Target: Putative Rubrerythrin subfamily, from Acidobacteriaceae (possibly one domain of it): MLEISAENEFAIQDLLAAFEDETNAQAKYLAFAEKADAEQLHGAASLCRAAARSEHFHAARHARAMRQLGVDVQCAPRKAEVKSTLENMRNALEAEEHEIVEMYPGVLEAARKQRNQTVIRSFTWAMEAEKSHAVLYGEAVALLEAGRSDSWIEDAREFYVCPECGYTAETLKRDESCPVCRCSQERFEAVE
Starting binder, a minibinder of 87 residues: MDYLEYVSRFGDILQENVGQEGFRNLFDMGDEVYDWILEKLEKGEKPTKEEAKKELEKLYKEYAEEDYSEEVFEKIEKFFEEVLEEL

In silico complex, binder last:
Amino acid sequence: MLEISAENEFAIQDLLAAFEDETNAQAKYLAFAEKADAEQLHGAASLCRAAARSEHFHAARHARAMRQLGVDVQCAPRKAEVKSTLENMRNALEAEEHEIVEMYPGVLEAARKQRNQTVIRSFTWAMEAEKSHAVLYGEAVALLEAGRSDSWIEDAREFYVCPECGYTAETLKRDESCPVCRCSQERFEAVE
Amino acid sequence: MDYLEYVSRFGDILQENVGQEGFRNLFDMGDEVYDWILEKLEKGEKPTKEEAKKELEKLYKEYAEEDYSEEVFEKIEKFFEEVLEEL
């Protein structure tokens, strides 16, 4: 891919926006993990680190798609605002819901008109993986609001992240595939 | 065959036959083949199975390089024959 068409310029702009959003999300979730550990909510910290690792894989795939269109990219993440862990989990859930309902559907609509399957796949995999984050962050919010100290939220634990698409799971099902990209779950990264 | 079905079925083939780097690279190859087929269809130039095989083999050699496997190529070729027939 040695030249940039007008259609590729739009795809690159949308990929760049998504790349920057994922890079910022990664930094934000790592900051939330530090706060959660400081509040002795080590399971919430583990979740945030797993989600951050997932966002890294999303950003890497978007960057890979841009490279195939002839563009290399970098992004310095914004400094994240950090509050209580409950407030941070609510923020994370809202951010994931926005990506699922508004951001990725919007860029996918444009990508489908351009019929660029690499771009479509990059956005589709990220959007589907964000749904797994929303489930987990929703559980975290519910547990913190209920004050449930005997749940996974207080003890460090492993979450499992697909290195291809970022799908994030509470348990590893070694004999199954990723429900998003079909990568074997034996290849998932354990994140604590 | 819609794109979500394509991803699910091609992903299964790759997961069963190649390592993680191959999975990543050959999905990119598959996207390029899929785009090539769609471009031909838009021009009213639907490829024959032999034309699609030639294009697929060319791209597979580029993406697989030293990891080229005739057995893997045959499985991918058969899958893309189905893709072509259903598009």

The structures here are computed models, and every effect on binding comes from a computed interface score, not from an experiment.

## Round 1: D28Q

Q: What is the expected affinity change for the D28Q variant?

A: A large decrease is predicted, so the starting design remains the current lead. Asp28 sits on the binder's second helix, where it forms salt bridges with the target's Arg61, Arg64 and Arg121 and hydrogen-bonds to the target's Gln68. With glutamine there, the model finds no placement it can trust, so there are no new contacts to compare. A likely reason is charge: glutamine is polar but neutral, and it cannot pair ionically with three arginines.

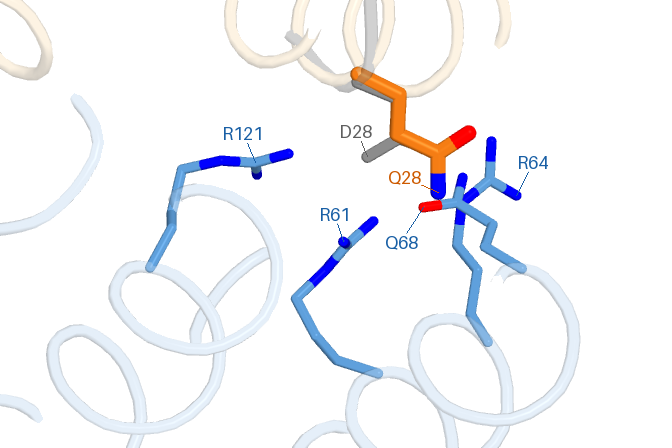
D28Q, with the old side chain in gray, the new one in orange and the target's Arg61, Arg64, Gln68 and Arg121 in blue, laid onto the earlier design's pose. Only one of the repeated predictions is pictured each time, with dashes for its possible hydrogen bonds; a bond that most other predictions lack is treated as absent in the text.

## Round 2: D12H

Q: Would the D12H variant bind the target less well than the current lead?

A: Yes, much less well, by the prediction, and the lead is unchanged. Asp12 lies on the binder's first helix, in contact with the target's Arg182 and joined to it by a salt bridge. The histidine variant gives no reliable pose, so its own contacts cannot be read. The probable cost is the lost negative charge: histidine is neutral or positive, and neither form suits an arginine partner.

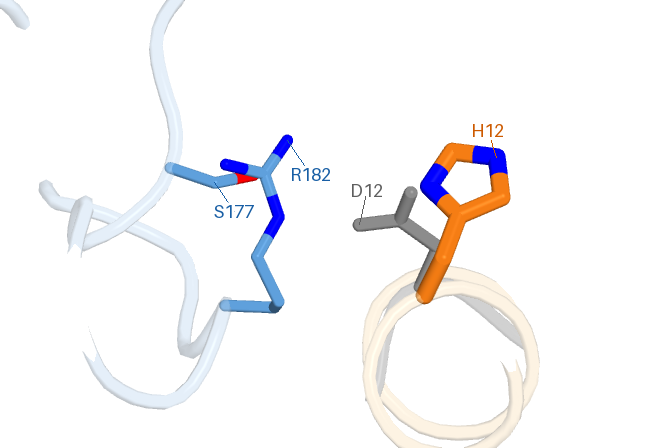
D12H beside the target's Ser177 and Arg182, laid onto the earlier design's pose.

## Round 3: G11A

Q: If G11A were adopted, would it be worth keeping for binding purposes?

A: No, binding is predicted to decline sharply with it, and the lead stays as it is. Gly11, on the first helix, only grazes the target's Cys181 and Arg182. Alanine makes firmer contact with Arg182, and the binder's Gln15 gains a hydrogen bond to the backbone of the target's Ser184. Yet the binder's Phe23 loses its contacts with Cys181 and Arg182, and its Glu42 loses Arg115. Perhaps even one added methyl group is too bulky at this close approach.

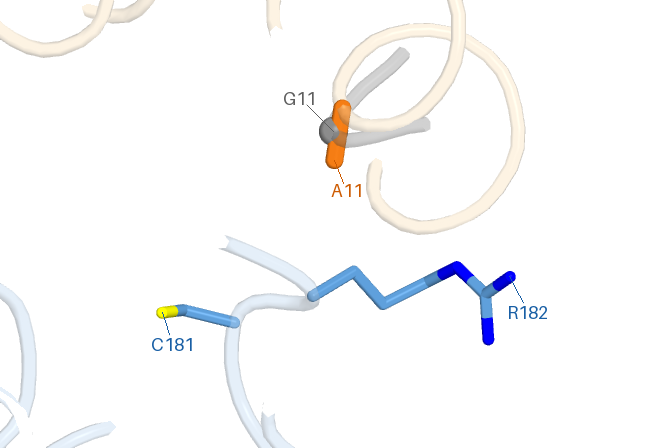
G11A beside the target's Cys181 and Arg182.

## Round 4: F27L

Q: What would you expect if F27L were applied to the binder and then tested against the target?

A: Expect weaker binding, according to the model; the lead does not change. Phe27, on the second helix, rests against the target's Arg121 and Trp125. Leucine keeps Trp125 but loses Arg121. New hydrogen bonds from the binder's Tyr3 to Arg121 and from its Asp31 to Thr118 do not make up the difference. Leucine's smaller, non-aromatic side chain probably covers less of this surface.

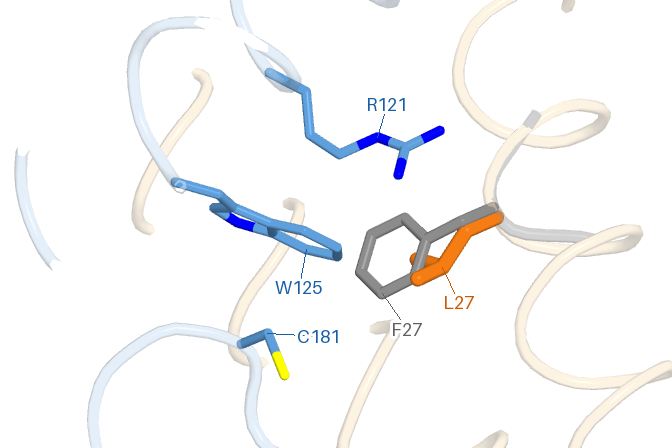
F27L beside the target's Arg121, Trp125 and Cys181.

## Round 5: Y3L + D12A + V18I + R24S

Q: Is the Y3L + D12A + V18I + R24S variant a weaker or stronger partner for the target?

A: Much weaker, it appears from the prediction, and none of the four edits is carried forward. In the lead, Tyr3 on the first helix touches the target's Gln117, Ile120 and Arg121 and hydrogen-bonds to the backbone of Gln117. Asp12 pairs with Arg182, the loop residue Val18 uses its own backbone to hydrogen-bond to Arg187, and Arg24 on the second helix pairs with Glu164. The variant has no dependable pose. Leucine, alanine and serine cannot replace the charges or the tyrosine's hydrogen bond, but the round cannot divide the blame among the edits.

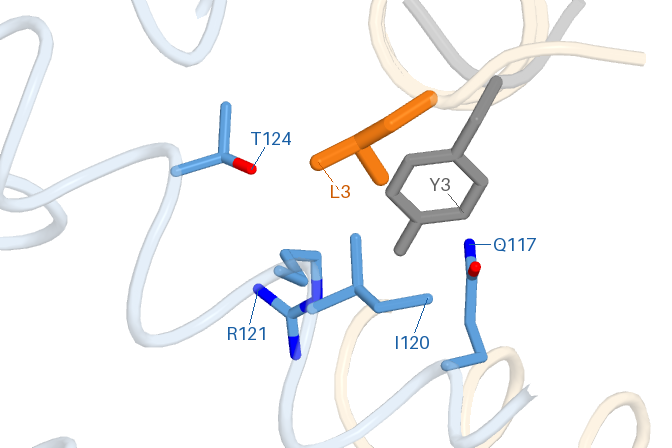
Y3L, one of the round's four edits, beside the target's Gln117, Ile120, Arg121 and Thr124.

## Round 6: F27I

Q: In terms of binding, is the F27I variant an improvement or a regression over the current lead?

A: A large regression, the model predicts, so Phe27 stays. This is the same second-helix position that lies against the target's Arg121 and Trp125. Isoleucine leaves the model without a settled pose, so no replacement contacts can be described. Like leucine, isoleucine is smaller than phenylalanine and has no ring, which may leave the arginine and tryptophan poorly covered. Why it fares worse than leucine is not something the contacts show.

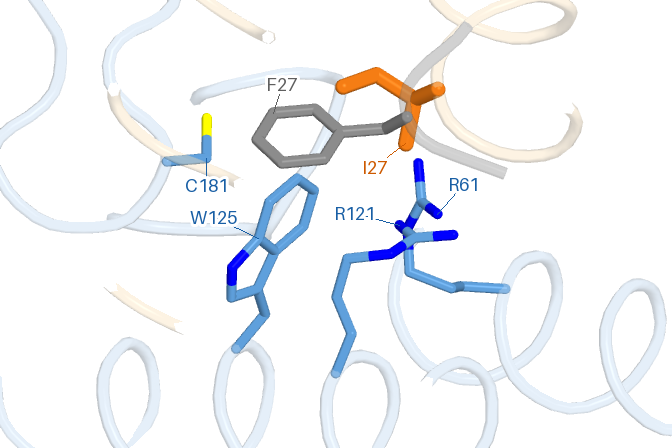
F27I beside the target's Arg61, Arg121, Trp125 and Cys181.

## Round 7: Q15S

Q: What is the expected affinity change for the Q15S variant?

A: An increase is predicted, and Q15S joins the current lead. Gln15, on the first helix, lies against the target's Arg182, Cys183 and Ser184. Serine instead hydrogen-bonds to the backbone of Arg182 and Ser184, while the binder's Gln20 gains contact with the target's Arg187. A short polar side chain seems well suited to exposed backbone here, where the longer glutamine had contact but no hydrogen bond.

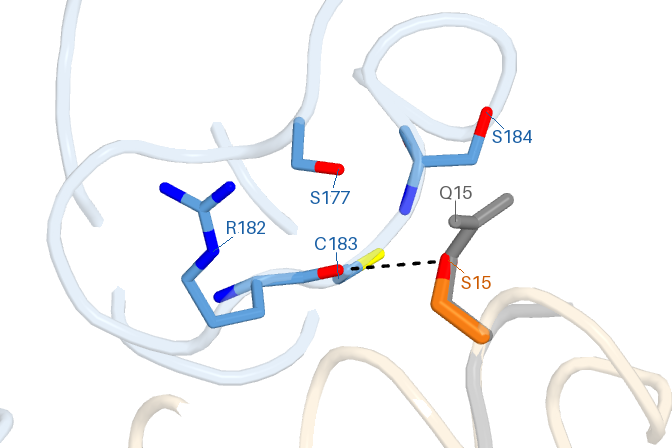
Q15S beside the target's Ser177, Arg182, Cys183 and Ser184.

## Round 8: F27M

Q: Would the F27M variant bind the target less well than the current lead?

A: No, about as well, by the prediction; the edit is not adopted. Methionine at this second-helix position still touches both the target's Arg121 and Trp125, as phenylalanine does. Nearby, the binder's Val7 gains contact with Arg121 while its Asp31 loses some. Methionine is long, flexible and nonpolar, which probably lets it cover both residues without a ring. So an aromatic side chain does not look essential here.

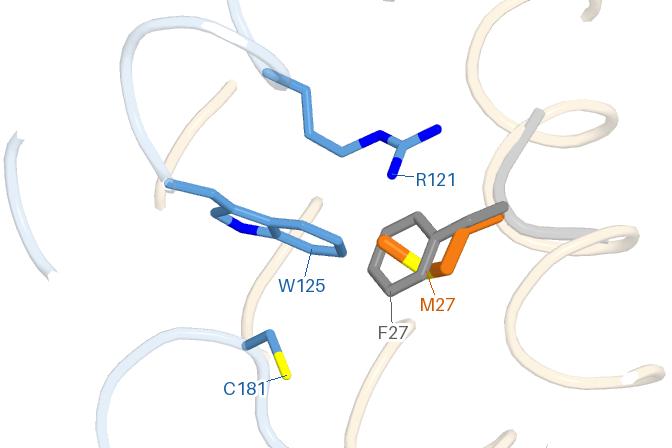
F27M beside the target's Arg121, Trp125 and Cys181.

## Round 9: Y3H + L4M + V7I + S8N

Q: If Y3H + L4M + V7I + S8N were adopted, would it be worth keeping for binding purposes?

A: Yes, binding is predicted to improve with it, and all four edits join the lead. They sit together on the first helix. His3 hydrogen-bonds to the target's Gln117 and touches Ile120, though Tyr3's contact with Arg121 is gone. Met4 now rests on Thr124, which Leu4 hardly met. Ile7 reaches Arg121 and Thr124 as well as the Trp125 that Val7 already touched. Asn8 makes only marginal contact with Val180 and Arg182. The longer nonpolar side chains at 4 and 7 may help, but the gain belongs to the set.

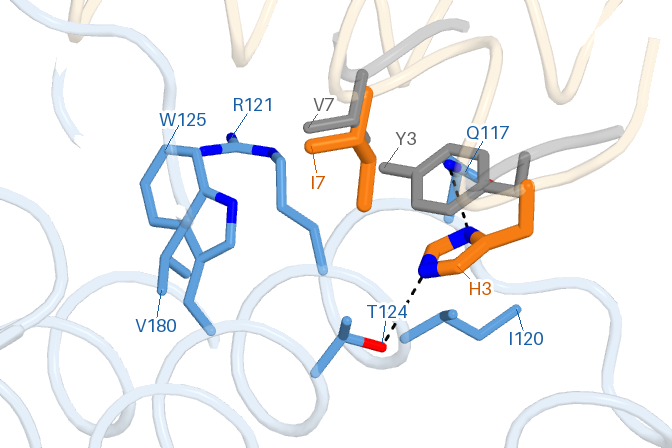
Y3H and V7I beside the target's Gln117, Ile120, Arg121, Thr124, Trp125 and Val180.

## Round 10: Y6E + D12E + D31T + D35S

Q: What would you expect if Y6E + D12E + D31T + D35S were applied to the binder and then tested against the target?

A: Expect much weaker binding, the model suggests; the lead stands. On the first helix, Glu6 loses Tyr6's contact with the target's Gln117, while Glu12 keeps the salt bridge to Arg182. On the second, Thr31 trades Asp31's salt bridge with Arg121 for a hydrogen bond, and Ser35 still hydrogen-bonds to the backbone of Gln117. The lost charge at 31 and the lost aromatic contact at 6 are both plausible causes, and this round cannot separate them.

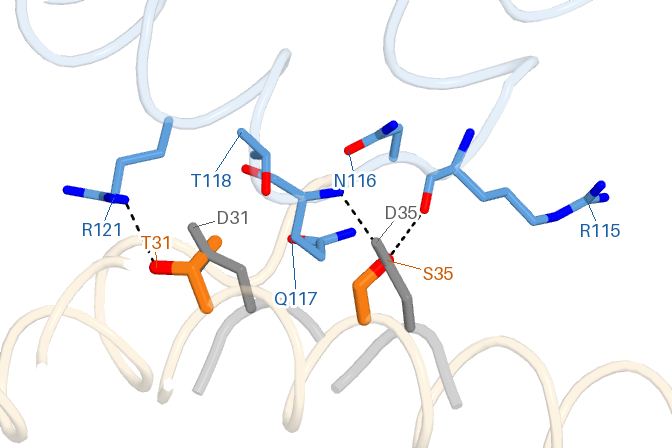
D31T and D35S beside the target's Arg115, Asn116, Gln117, Thr118 and Arg121.

## Round 11: Y6W + N8D + D28L + E39L

Q: Is the Y6W + N8D + D28L + E39L variant a weaker or stronger partner for the target?

A: Much weaker, it appears from the prediction, and the lead is kept. Before the edits, Tyr6 touches the target's Gln117, Asn8 has little contact, Asp28 pairs with Arg61, Arg64 and Arg121, and Glu39 has no lasting contact. The variant yields no trustworthy pose. Leucine at 28 puts an uncharged, nonpolar side chain among three arginines, a likely contributor, though the other edits may matter too.

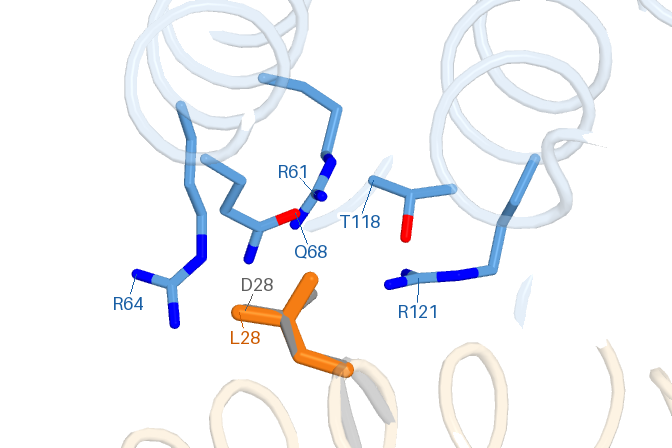
D28L beside the target's Arg61, Arg64, Gln68, Thr118 and Arg121, laid onto the earlier design's pose.

## Round 12: I7A + N8G + D12P + F23R

Q: In terms of binding, is the I7A + N8G + D12P + F23R variant an improvement or a regression over the current lead?

A: A large regression, by the prediction, and nothing is carried forward. Ile7 touches the target's Arg121, Thr124 and Trp125; Asp12 pairs with Arg182; Phe23, on the second helix, covers Glu164, Cys181 and Cys183. The model cannot place the variant with confidence. Proline tends to disrupt a helix, and position 12 lies within one, so that edit is a reasonable suspect, but the four changes cannot be told apart.

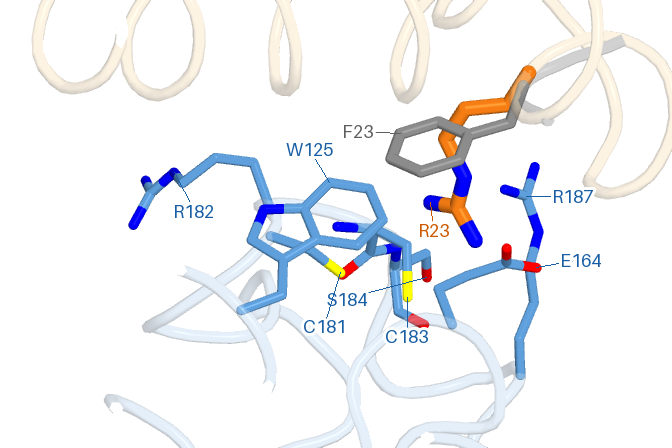
F23R beside the target's Trp125, Glu164, Cys181, Arg182, Cys183, Ser184 and Arg187, laid onto the earlier design's pose.

## Round 13: Y6E + G19L + F23L + E39D

Q: What is the expected affinity change for the Y6E + G19L + F23L + E39D variant?

A: A large decrease is predicted, so the lead is unchanged. Tyr6 meets the target's Gln117, the loop residue Gly19 only brushes Arg187, Phe23 covers Glu164, Cys181 and Cys183, and Glu39 has no steady partner. No reliable pose emerges for the variant. Leucine is smaller than phenylalanine and lacks its ring, so cover may be lost at 23, but the fault could equally lie with another edit.

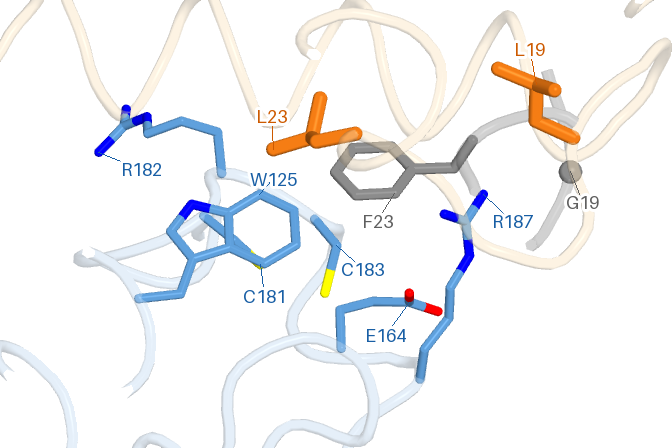
F23L and G19L beside the target's Trp125, Glu164, Cys181, Arg182, Cys183 and Arg187, laid onto the earlier design's pose.

## Round 14: R24T

Q: Would the R24T variant bind the target less well than the current lead?

A: No, about as well, the model predicts, and the edit is not adopted. Arg24, on the second helix, touches the target's Arg64 and Glu164 and forms a salt bridge with Glu164. Threonine replaces that with a hydrogen bond to Glu164, and the backbone hydrogen bond from the binder's Val18 to Arg187 disappears. Keeping a polar link to Glu164 may be enough here, even without the charge.

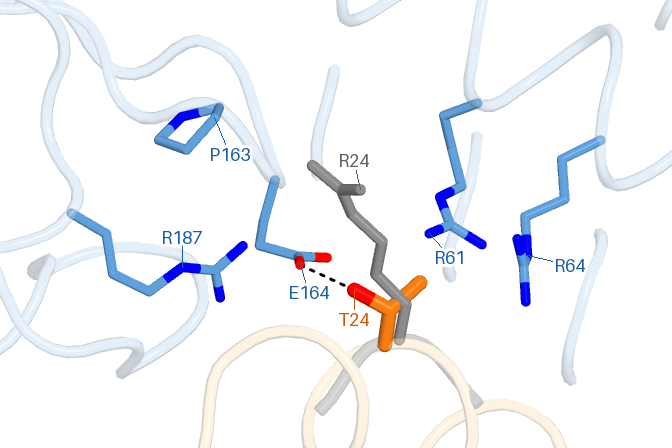
R24T beside the target's Arg61, Arg64, Pro163, Glu164 and Arg187.

## Round 15: Q20R + F27Y + D31S + L38M

Q: If Q20R + F27Y + D31S + L38M were adopted, would it be worth keeping for binding purposes?

A: No, binding is predicted to decline greatly with it, and the lead remains. All four edits lie on the second helix. Arg20 gains a salt bridge with the target's Glu164, and Tyr27 keeps Arg121 and Trp125 while adding a hydrogen bond to Trp125. But Ser31 loses the salt bridge to Arg121, Met38 loses Arg115, and the whole binder shifts. New contacts at 20 and 27 evidently do not offset the rest; which loss matters most is unresolved.

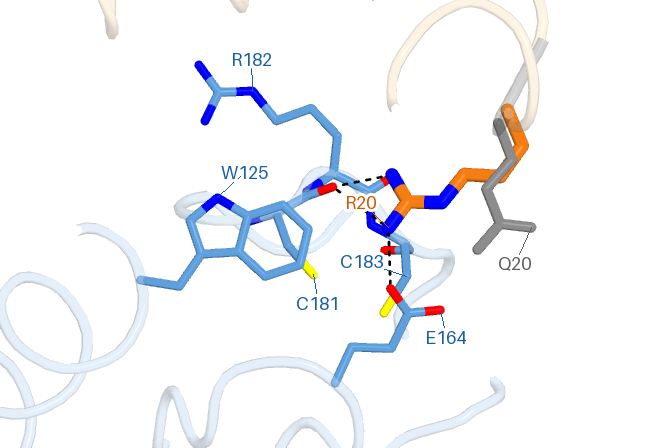
Q20R beside the target's Trp125, Glu164, Cys181, Arg182 and Cys183, with the old binder laid onto the new pose.

## Round 16: D31N

Q: What would you expect if D31N were applied to the binder and then tested against the target?

A: Expect much weaker binding, by the prediction; Asp31 stays in the lead. On the second helix, Asp31 touches the target's Gln117, Thr118 and Arg121, hydrogen-bonds to Thr118 and forms a salt bridge with Arg121. Asparagine keeps only the Gln117 contact, and the binder's Asp28 also loses its salt bridge with Arg61. Since asparagine is nearly the same size as aspartate, the missing negative charge is the likeliest explanation.

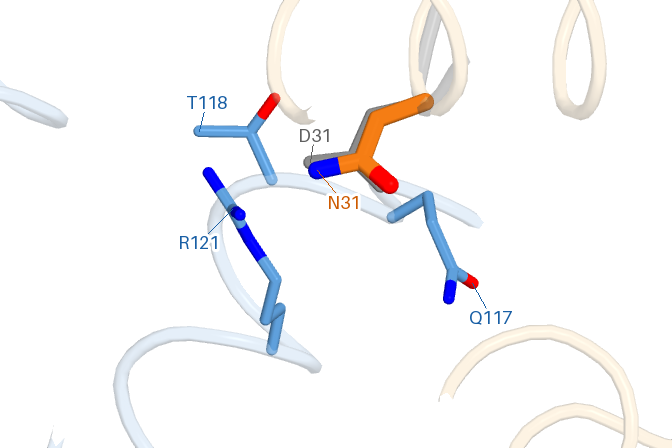
D31N beside the target's Gln117, Thr118 and Arg121.

## Round 17: E39R

Q: Is the E39R variant a weaker or stronger partner for the target?

A: Apparently neither, according to the model, and the edit is not adopted. Glu39, on the second helix, has no steady contact with the target. Arginine forms a salt bridge with the target's Glu7, and the binder's Asp28 gains contact with Gln68, yet the predicted binding hardly moves. A new salt bridge at the edge of an interface may add little, since both charges give up water to form it.

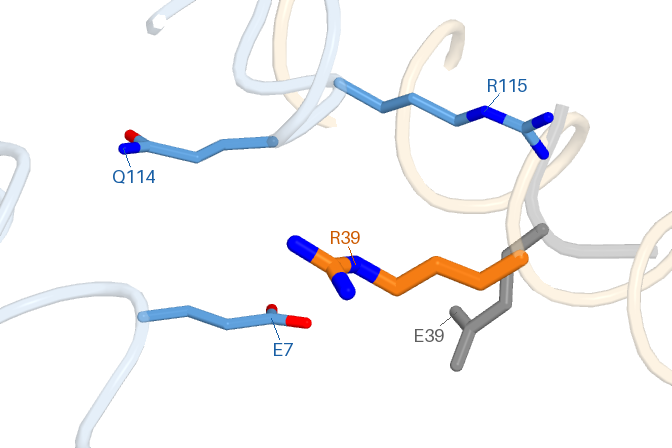
E39R beside the target's Glu7, Gln114 and Arg115.

## Round 18: D35F

Q: In terms of binding, is the D35F variant an improvement or a regression over the current lead?

A: A regression, the model predicts, so Asp35 stays. On the second helix, Asp35 touches the target's Gln117 and hydrogen-bonds to its backbone. Phenylalanine still touches Gln117 and adds Ile120, but it cannot make that hydrogen bond. The binder's His3 also loses its hydrogen bond to Gln117, and its Asp31 loses the one to Thr118. Greasy contact seems a poor trade for polar links here.

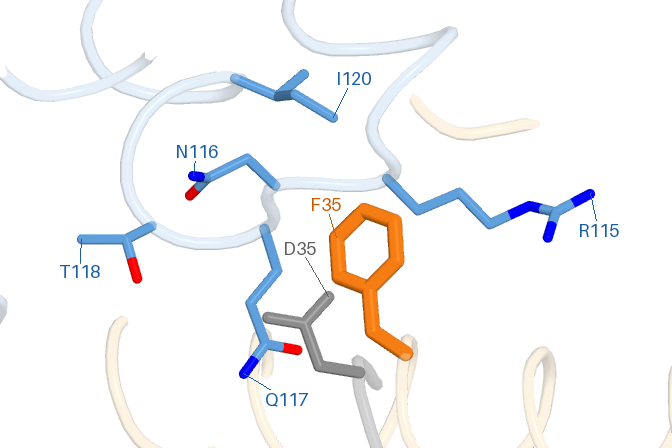
D35F beside the target's Arg115, Asn116, Gln117, Thr118 and Ile120.

## The final design

The best design overall carries Y3H, L4M, V7I, S8N and Q15S, and is predicted to bind far better than the starting binder.

Final binder: MDHMEYINRFGDILSENVGQEGFRNLFDMGDEVYDWILEKLEKGEKPTKEEAKKELEKLYKEYAEEDYSEEVFEKIEKFFEEVLEEL

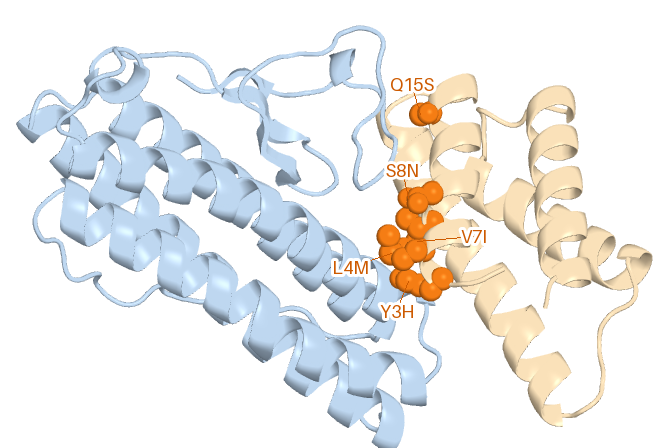
The whole final complex, with the target in pale blue, the binder in pale orange and the side chains that differ from the start as orange spheres.

## What this target wants from a binder

The target offers a surface rich in arginine, and the predictions favor meeting it with well-placed negative charge. Asp28 answers Arg61, Arg64 and Arg121; Asp31 answers Arg121; Asp12 answers Arg182. Neutralizing 28 or 31 alone, or putting histidine at 12, is predicted to cost a great deal. Glutamate at 12 keeps the salt bridge, but it appears only in a losing combination, so its own effect is unknown.

Between the charges, position 27 needs a large nonpolar side chain that covers both Arg121 and Trp125. Phenylalanine and methionine do so about equally well, while leucine and isoleucine fall short. Phe23 covers Glu164 and the cysteine loop, though its replacements were tried only alongside other edits. On the first helix, His3, Met4 and Ile7 are favored as a group, with Asn8 along for the ride.

Small or polar side chains suit the close spots: glycine at 11, serine at 15, and at 35 a side chain that can hydrogen-bond to the backbone of Gln117. Positions 24 and 39 look more forgiving, at least toward threonine and arginine respectively. What the predictions advise against is removing negative charge beside the arginines, adding bulk at 11, or swapping hydrogen bonds for greasy contact at 35.